Q: The target is a Streptomyces protein annotated as polyketide cyclase / dehydrase and lipid transport.

Target sequence: MPTLEEQIDITAPGDVVWNHLHQVEDYPQFVGGVRDARREGTSGVHVDVETAAGRAFGLDAATDDLRPNRTMTWRTTETPHLSGSVSLLPIDATHTRMQLRMEYDPAEAHDAFGGPRGFAQSSAIERTVRADLHQFKDLVERTHPLT

Starting minibinder: SGSDYFGTRRVSEPFVDENGDILFYLNIDFYFDENDPDDEELTDEDLADVFRLILFIQPLFVNQ

Predicted structure:
């Protein structure tokens, strides 16, 4: 199964980085293709996206219970079998390493989400994730400059 | 206005932690141009953008 692993070092304290990840209204500034992002209701999020191919999709997510840690591992229970994690590692008081990891099966993704059987290899996802991480780093660092 | 002609496909999926406890529920609606029969399939780029977004939204369901 393909594994995506990306990381970036951000010149900001860990809690600053974490707080920025929770500012969902900022996602259009760093997640490519996001046109609008907002919280809805008690614990929901709505995101509108225009993909690189020009397709629109809407995403709604919600939870009953927020989790209490800064490392979150997740997976789906059925096809497609996806799993992933996000972690923030404080390197020191002013530097944080953000790490993203995901495992997926392209054939199962096609069966669950639809689309062509020739689903793109992980290198396309890697490039776009890396670009988003750099945009996020730039956002955090210009908002919280240490000098 | 051609932008008013969309069909939809909805994907719904629970995401769980290592213990099998629900972290969040996810619903995705994909919009298709009903007047373009070649626009009935997601592309590889469409799926890549979905996966990328899933990676970034998960912290939103963890307490600050």
């Amino acid at each position: 199964m393909p594994t995506l692993e990306e990381q970036i070092d951000i010149t900001a304290p860990g809690d600053v980085v974490w707080n920025h990840l929770h500012q969902v209204e900022d996602y259009p500034q760093f997640v490519g293709g996001v046109r609008d992002a907002r919280r809805e209701g008690t614990s929901g999020v709505h995101v509108d996206v225009e993909t690189a191919a020009g397709r629109a999709f809407g995403l709604d997510a919600a939870t009953d219970d927020l989790r209490p840690n800064r490392t979150m591992t997740w997976r789906t229970t059925e096809t497609p079998h996806l799993s992933g994690s996000v972690s923030l590692l404080p390197i020191d008081a002013t530097h944080t390493r953000m790490q993203l990891r995901m495992e997926y099966d392209p054939a199962e993704a096609h069966d669950a989400f639809g689309g062509p059987r020739g689903f793109a290899q992980s290198s396309a996802i890697e490039r776009t994730v890396r670009a988003d991480l750099h945009q996020f780093k730039d956002l955090v660092e210009r908002t919280h400059p240490l000098t | 206005s051609g932008s008013d002609y969309f069909g939809t496909r909805r994907v719904s999926e629970p995401f769980v932690d290592e213990n099998g406890d629900i972290l969040f529920y996810l619903n995705i609606d994909f919009y298709f141009d009903e007047n373009d029969p070649d626009d009935e399939e997601l592309t590889d780029e469409d799926l890549a953008d979905v996966f990328r977004l899933i990676l970034f939204i998960q912290p939103l369901f963890v307490n600050q």

A: All structures and outcomes here come from computational predictions of the binding interface, not from measurements.

Q: What does L26H/Y31F do to the binder?

A: Predicted affinity falls sharply, so the start remains the running best. Binder L26 rests on target L59, and Y31 on target A56 and F57. The variant has no reliable pose, leaving the responsible change unclear.

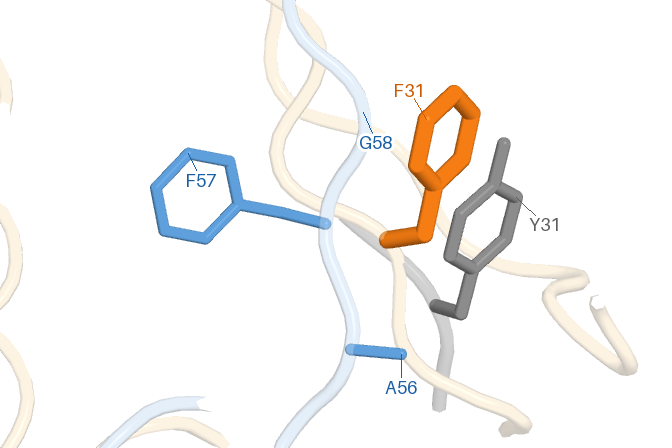
Y31F overlaid on the earlier pose near target A56, F57 and G58, with the old side chain gray, the new orange and the target blue. The close-ups each come from a single predicted structure, whose polar contacts are dashed; the description keeps to bonds found in a majority of the models.

Q: And D29P/V50S?

A: The modelled interaction gets far weaker, with no dependable pose. Binder D29 pairs its backbone with target G58, and V50 touches target F57. Proline may disrupt that strand pairing, while serine puts a polar group against an aromatic ring.

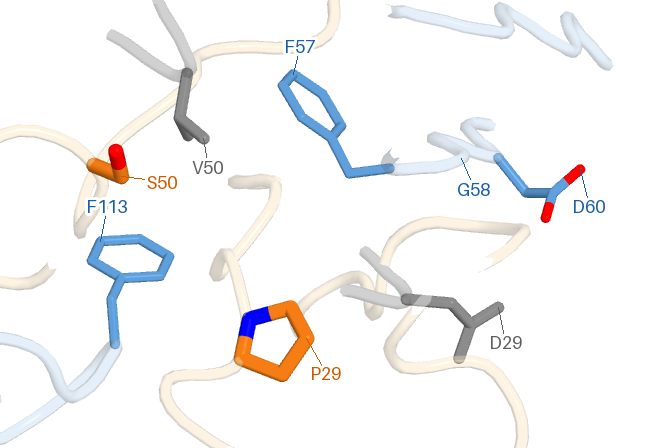
D29P/V50S overlaid on the earlier pose near target F57, G58 and D60.

Q: What about L42T/N63E?

A: It is predicted to be harmless, but is not kept. Binder T42 trades contact with target R55 for a hydrogen bond to the target's F113 backbone. Binder E63 retains the backbone bond to target R67 and adds packing on L66 and R67.

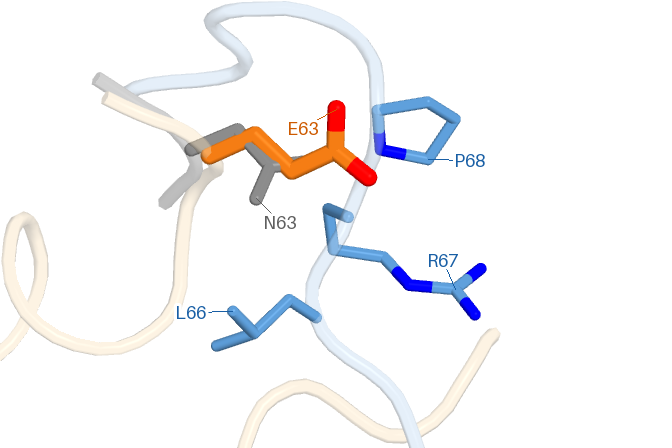
N63E beside target L66, R67 and P68.

Q: How does L23Q/L60I fare?

A: Predicted affinity decreases. Binder Q23 loses leucine's contacts with target T63, R67 and W74, while I60 exchanges target H22 for A61. The pose shifts and the binder's first strand loses packing, which may explain the decline.

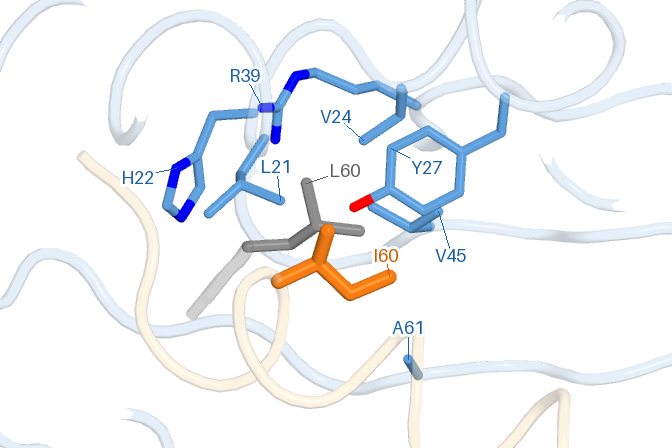
L60I among target H22, V24, V45 and A61.

Q: And L42I/Q64E?

A: Predicted affinity barely moves, and neither change is kept. Binder I42 still touches target R55 and G114 but leaves F113, and E64 loses target H22. Those lost contacts appear dispensable here.

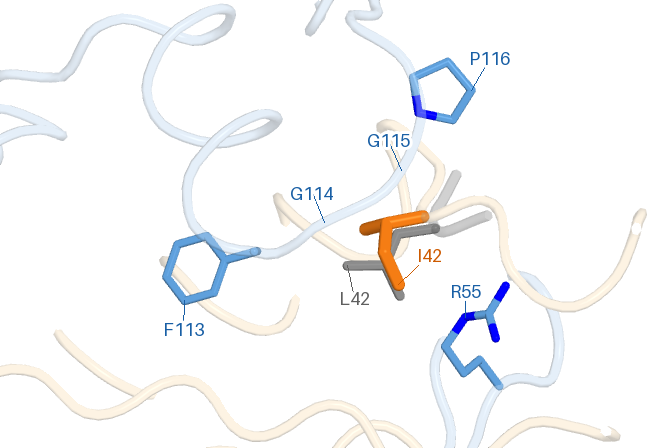
L42I near target R55, F113 and G114.

Q: What happens with Q58E/F61G?

A: It is predicted to destabilize the complex greatly, leaving no trustworthy pose. Binder Q58 hydrogen-bonds to target W74, and F61 lies against target V45, A61, A62 and T63. Burying a charge or removing that ring could each be costly.

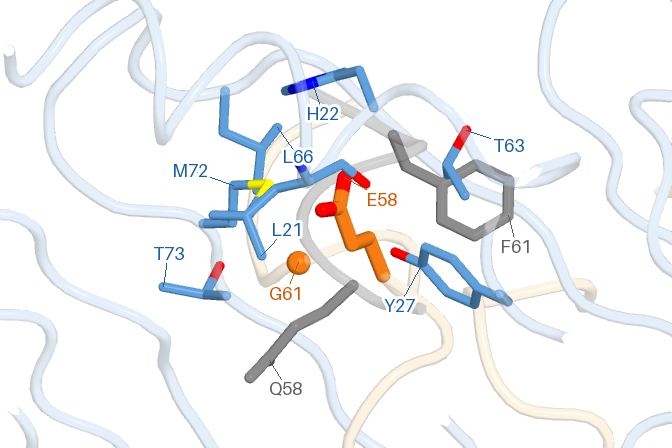
Q58E/F61G overlaid on the earlier pose near target L21, T63 and M72.

Q: What about E41D/F61W?

A: The modelled interaction gets weaker. Binder D41 preserves the backbone bond to target R55, but W61 leaves target V45, A62 and T63 and reaches W74 as the pose shifts. The larger ring may fit phenylalanine's site poorly.

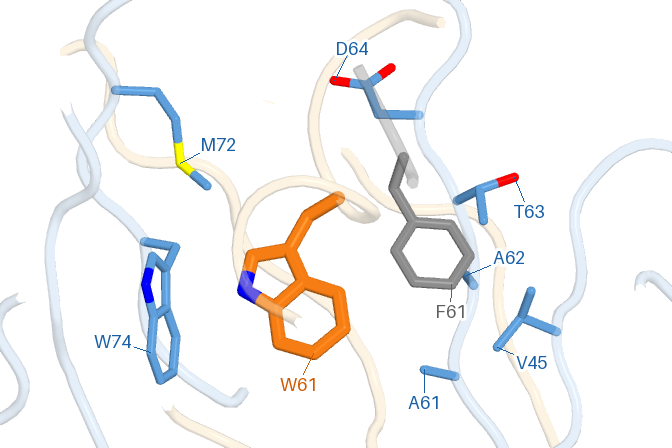
F61W among target V45, A61, D64 and W74.

Q: And P59H/V62S?

A: The predicted effect is neutral, so neither is kept. Binder H59 reaches target V86, L88, M98 and L100, while S62 moves its backbone bond from target H22 to W18. Backbone bonds lost elsewhere may offset the added packing.

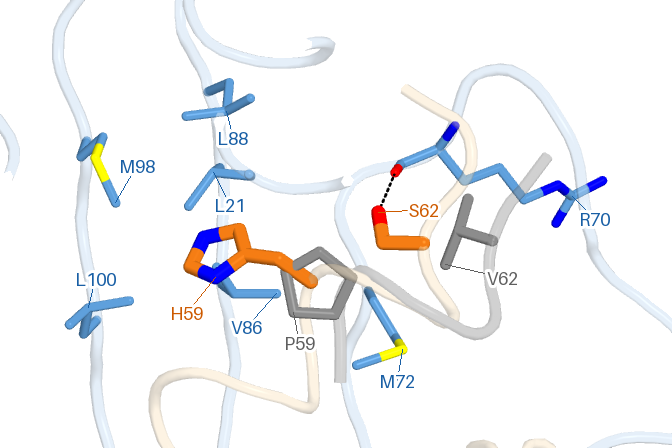
P59H/V62S near target L21, M72, V86 and M98.

Q: What does L47F/F61T do?

A: It is predicted to be very harmful. Binder L47 sits against target F113 and F119, where phenylalanine might crowd, and threonine removes the ring at binder position 61. Without a reliable pose, both explanations are tentative.

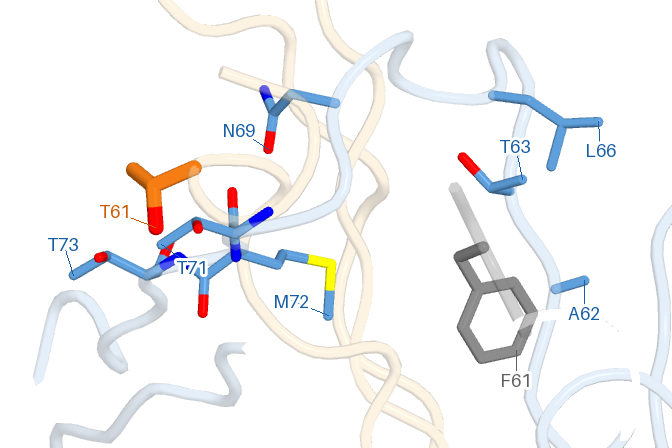
F61T overlaid on the earlier pose near target A62, T63 and M72.

Q: How about P14H/F56W?

A: Predicted affinity increases, making this the running best. Binder H14 gains a backbone hydrogen bond with target T77, plausibly because it has the amide hydrogen proline lacks. Binder W56 adds packing on target L21, M98 and F136 and a hydrogen bond to D132. Tryptophan suits a greasy pocket with a polar partner, though either change could supply the gain.

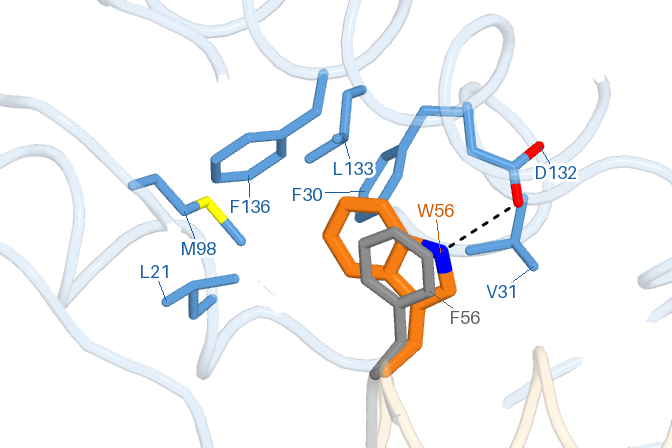
F56W among target L21, F30, M98, D132 and F136.

Q: And H14T/F51I?

A: The modelled interaction is about as strong, and the running best stands. Binder T14 keeps the backbone bond with target T77. Binder I51 retains target M102 and Y104 and gains I125, but loses L82, A109, F113 and F119, suggesting a ring is optional here.

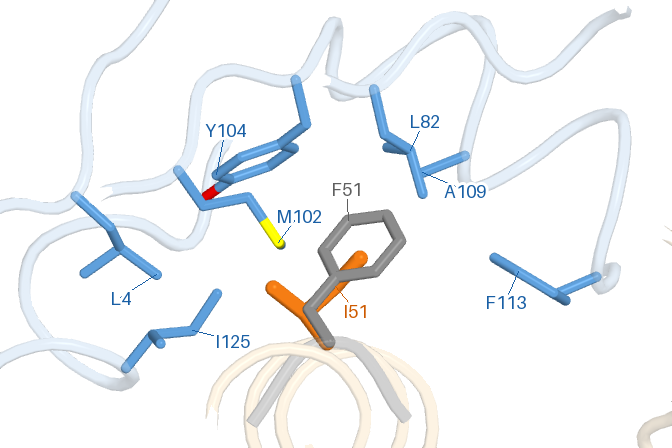
F51I among target M102, Y104, F113 and I125.

Q: What about H14T/Y25T?

A: Predicted affinity holds level, so neither is adopted. Both binder positions keep their backbone pairing, with target T77 and A62 respectively, and T25 adds a side-chain bond to the latter's backbone. Threonine generally suits strands, which may explain the tolerance.

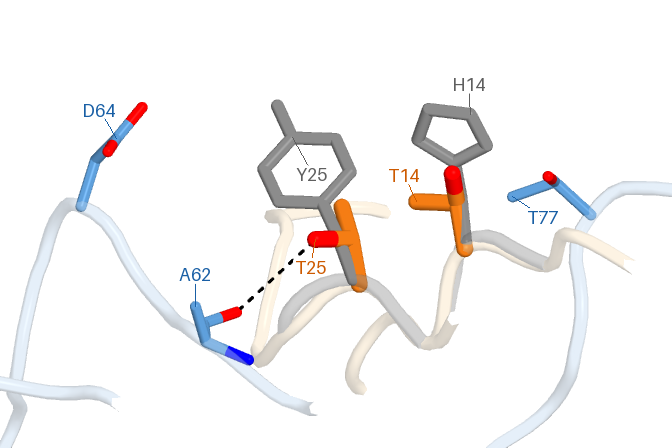
H14T/Y25T with target A62, D64 and T77.

Q: And Y25T/V50A?

A: This variant is predicted to stabilize the complex and becomes the running best. Binder T25 still pairs with target A62, and A50 still touches target F57, so the contacts do not explain the gain. Alanine favors helices more than valine does, and Y25T brought no gain alongside H14T, which hints at V50A without isolating it.

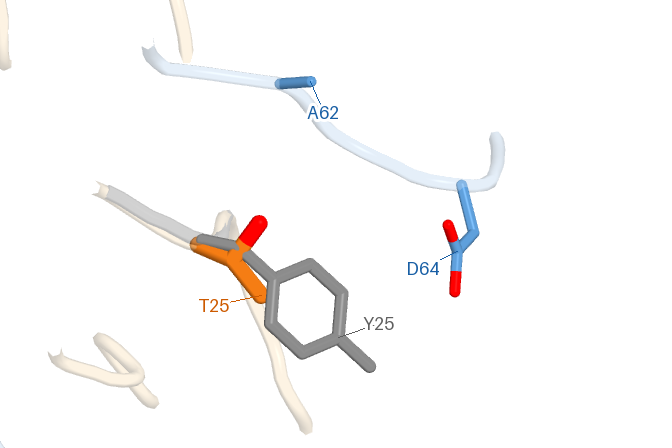
Y25T beside target A62 and D64.

Q: How does L42P/D44L fare?

A: The modelled interaction weakens. Binder P42 loses target F113 and only grazes R55, while position 44 moves from target F119 to G118. Binder F32 also loses target R55, so a rearranged loop may be responsible.

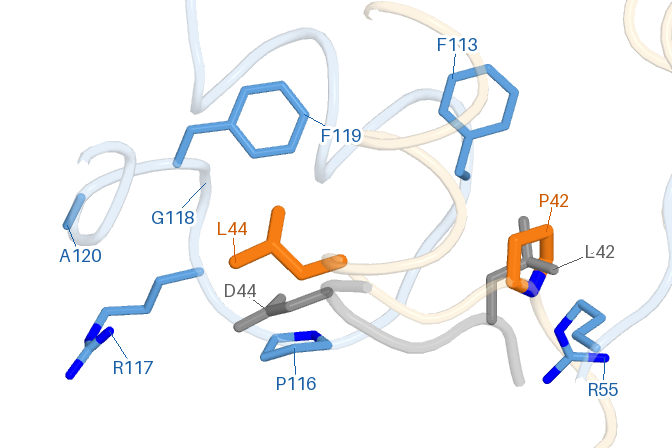
L42P/D44L near target R55, F113, G118 and F119.

Q: What about D17G/R52P?

A: It is predicted to be harmful. Binder G17 has little contact left with target T71. Binder P52 loses arginine's salt bridge to target D132 and hydrogen bond to G32. Proline may also distort the helix, since binder W56 loses its own bond to target D132.

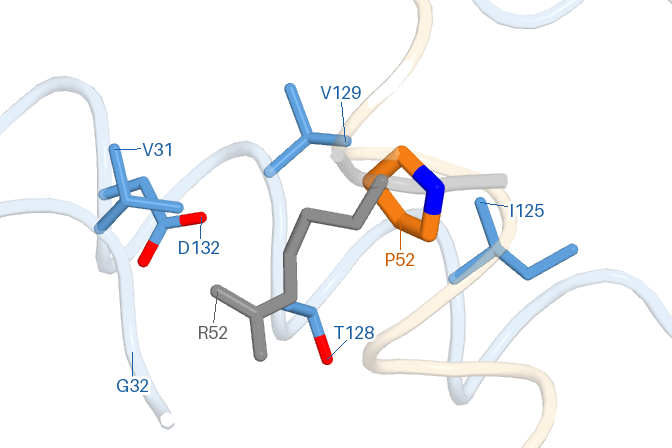
R52P near target G32, T128, V129 and D132.

Q: And E13K/L42R?

A: Predicted affinity drops. Binder K13 moves from target T76 and E78 to T79 and P80. Binder R42 puts a positive charge beside target R55, which loses contacts with binder F30, Y31 and F32. Repulsion is a plausible cause.

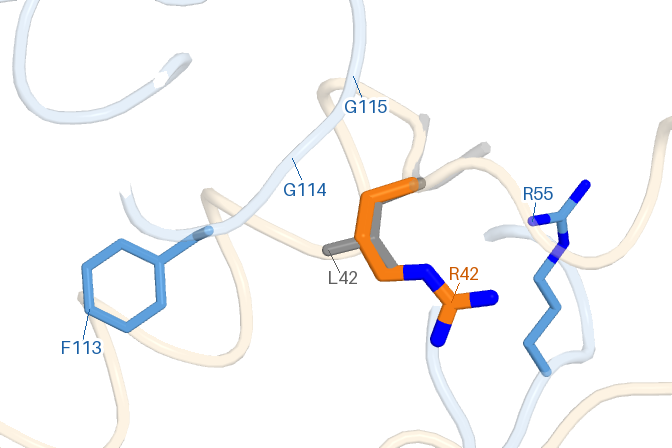
L42R beside target R55, F113 and G114.

Q: What does D39L/W56H do?

A: It is predicted to destabilize the complex. Binder L39 cannot form aspartate's salt bridge with target R55. Binder H56 still hydrogen-bonds to target D132 but gives up most of tryptophan's hydrophobic packing. Either loss could matter.

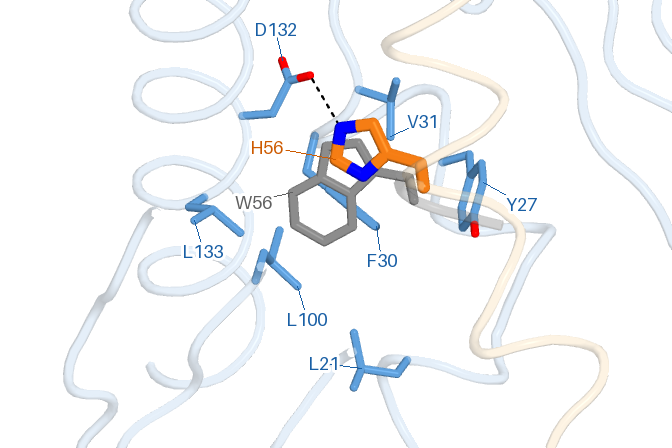
W56H among target L21, F30, V31 and D132.

Q: Which design is best overall?

A: The one carrying P14H/Y25T/V50A/F56W, whose modelled interaction is far stronger than the start's and whose interface is confidently predicted.

Final sequence: SGSDYFGTRRVSEHFVDENGDILFTLNIDFYFDENDPDDEELTDEDLADAFRLILWIQPLFVNQ

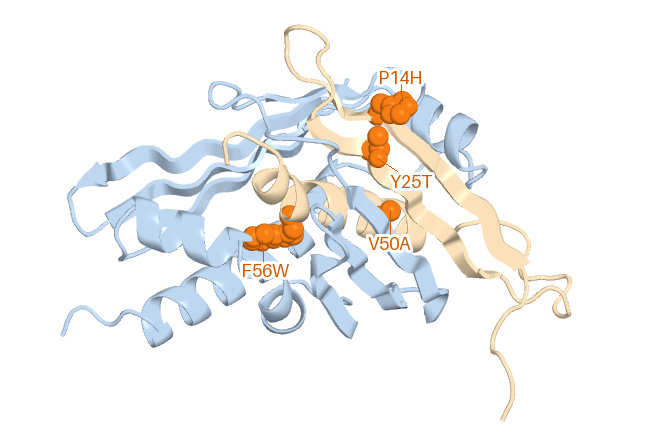
The final complex, with the target pale blue, the binder pale orange and side chains that differ from the start as orange spheres.

Q: What does this target want from a binder?

A: The predictions favor a helix that fills the target's hydrophobic cavity, alongside strands that pair with its backbone. Because the changes came in pairs, preferences at single positions remain inferences.

On the binder's helix, they favor tryptophan at 56 for broad packing, with arginine at 52 joining it on target D132. Position 50 suits a small alanine, and 51 accepts hydrophobic phenylalanine or isoleucine. Phenylalanine looks best at 61, since every variant replacing it has lower predicted affinity.

On the binder's strands, positions 14 and 16 pair with target T77 and R75, while 25, 27, 29 and 31 run along target A62 to A56. Side chains can vary at 14 and 25, where that pairing survives. Around target R55, the predictions favor acidic binder residues at 39 and 46, with uncharged leucine, isoleucine or threonine at 42.

They argue against proline at binder positions 29, 42 and 52, positive charge beside target R55, and swapping hydrophobic anchors such as binder L23, W56 and F61 for smaller or more polar residues.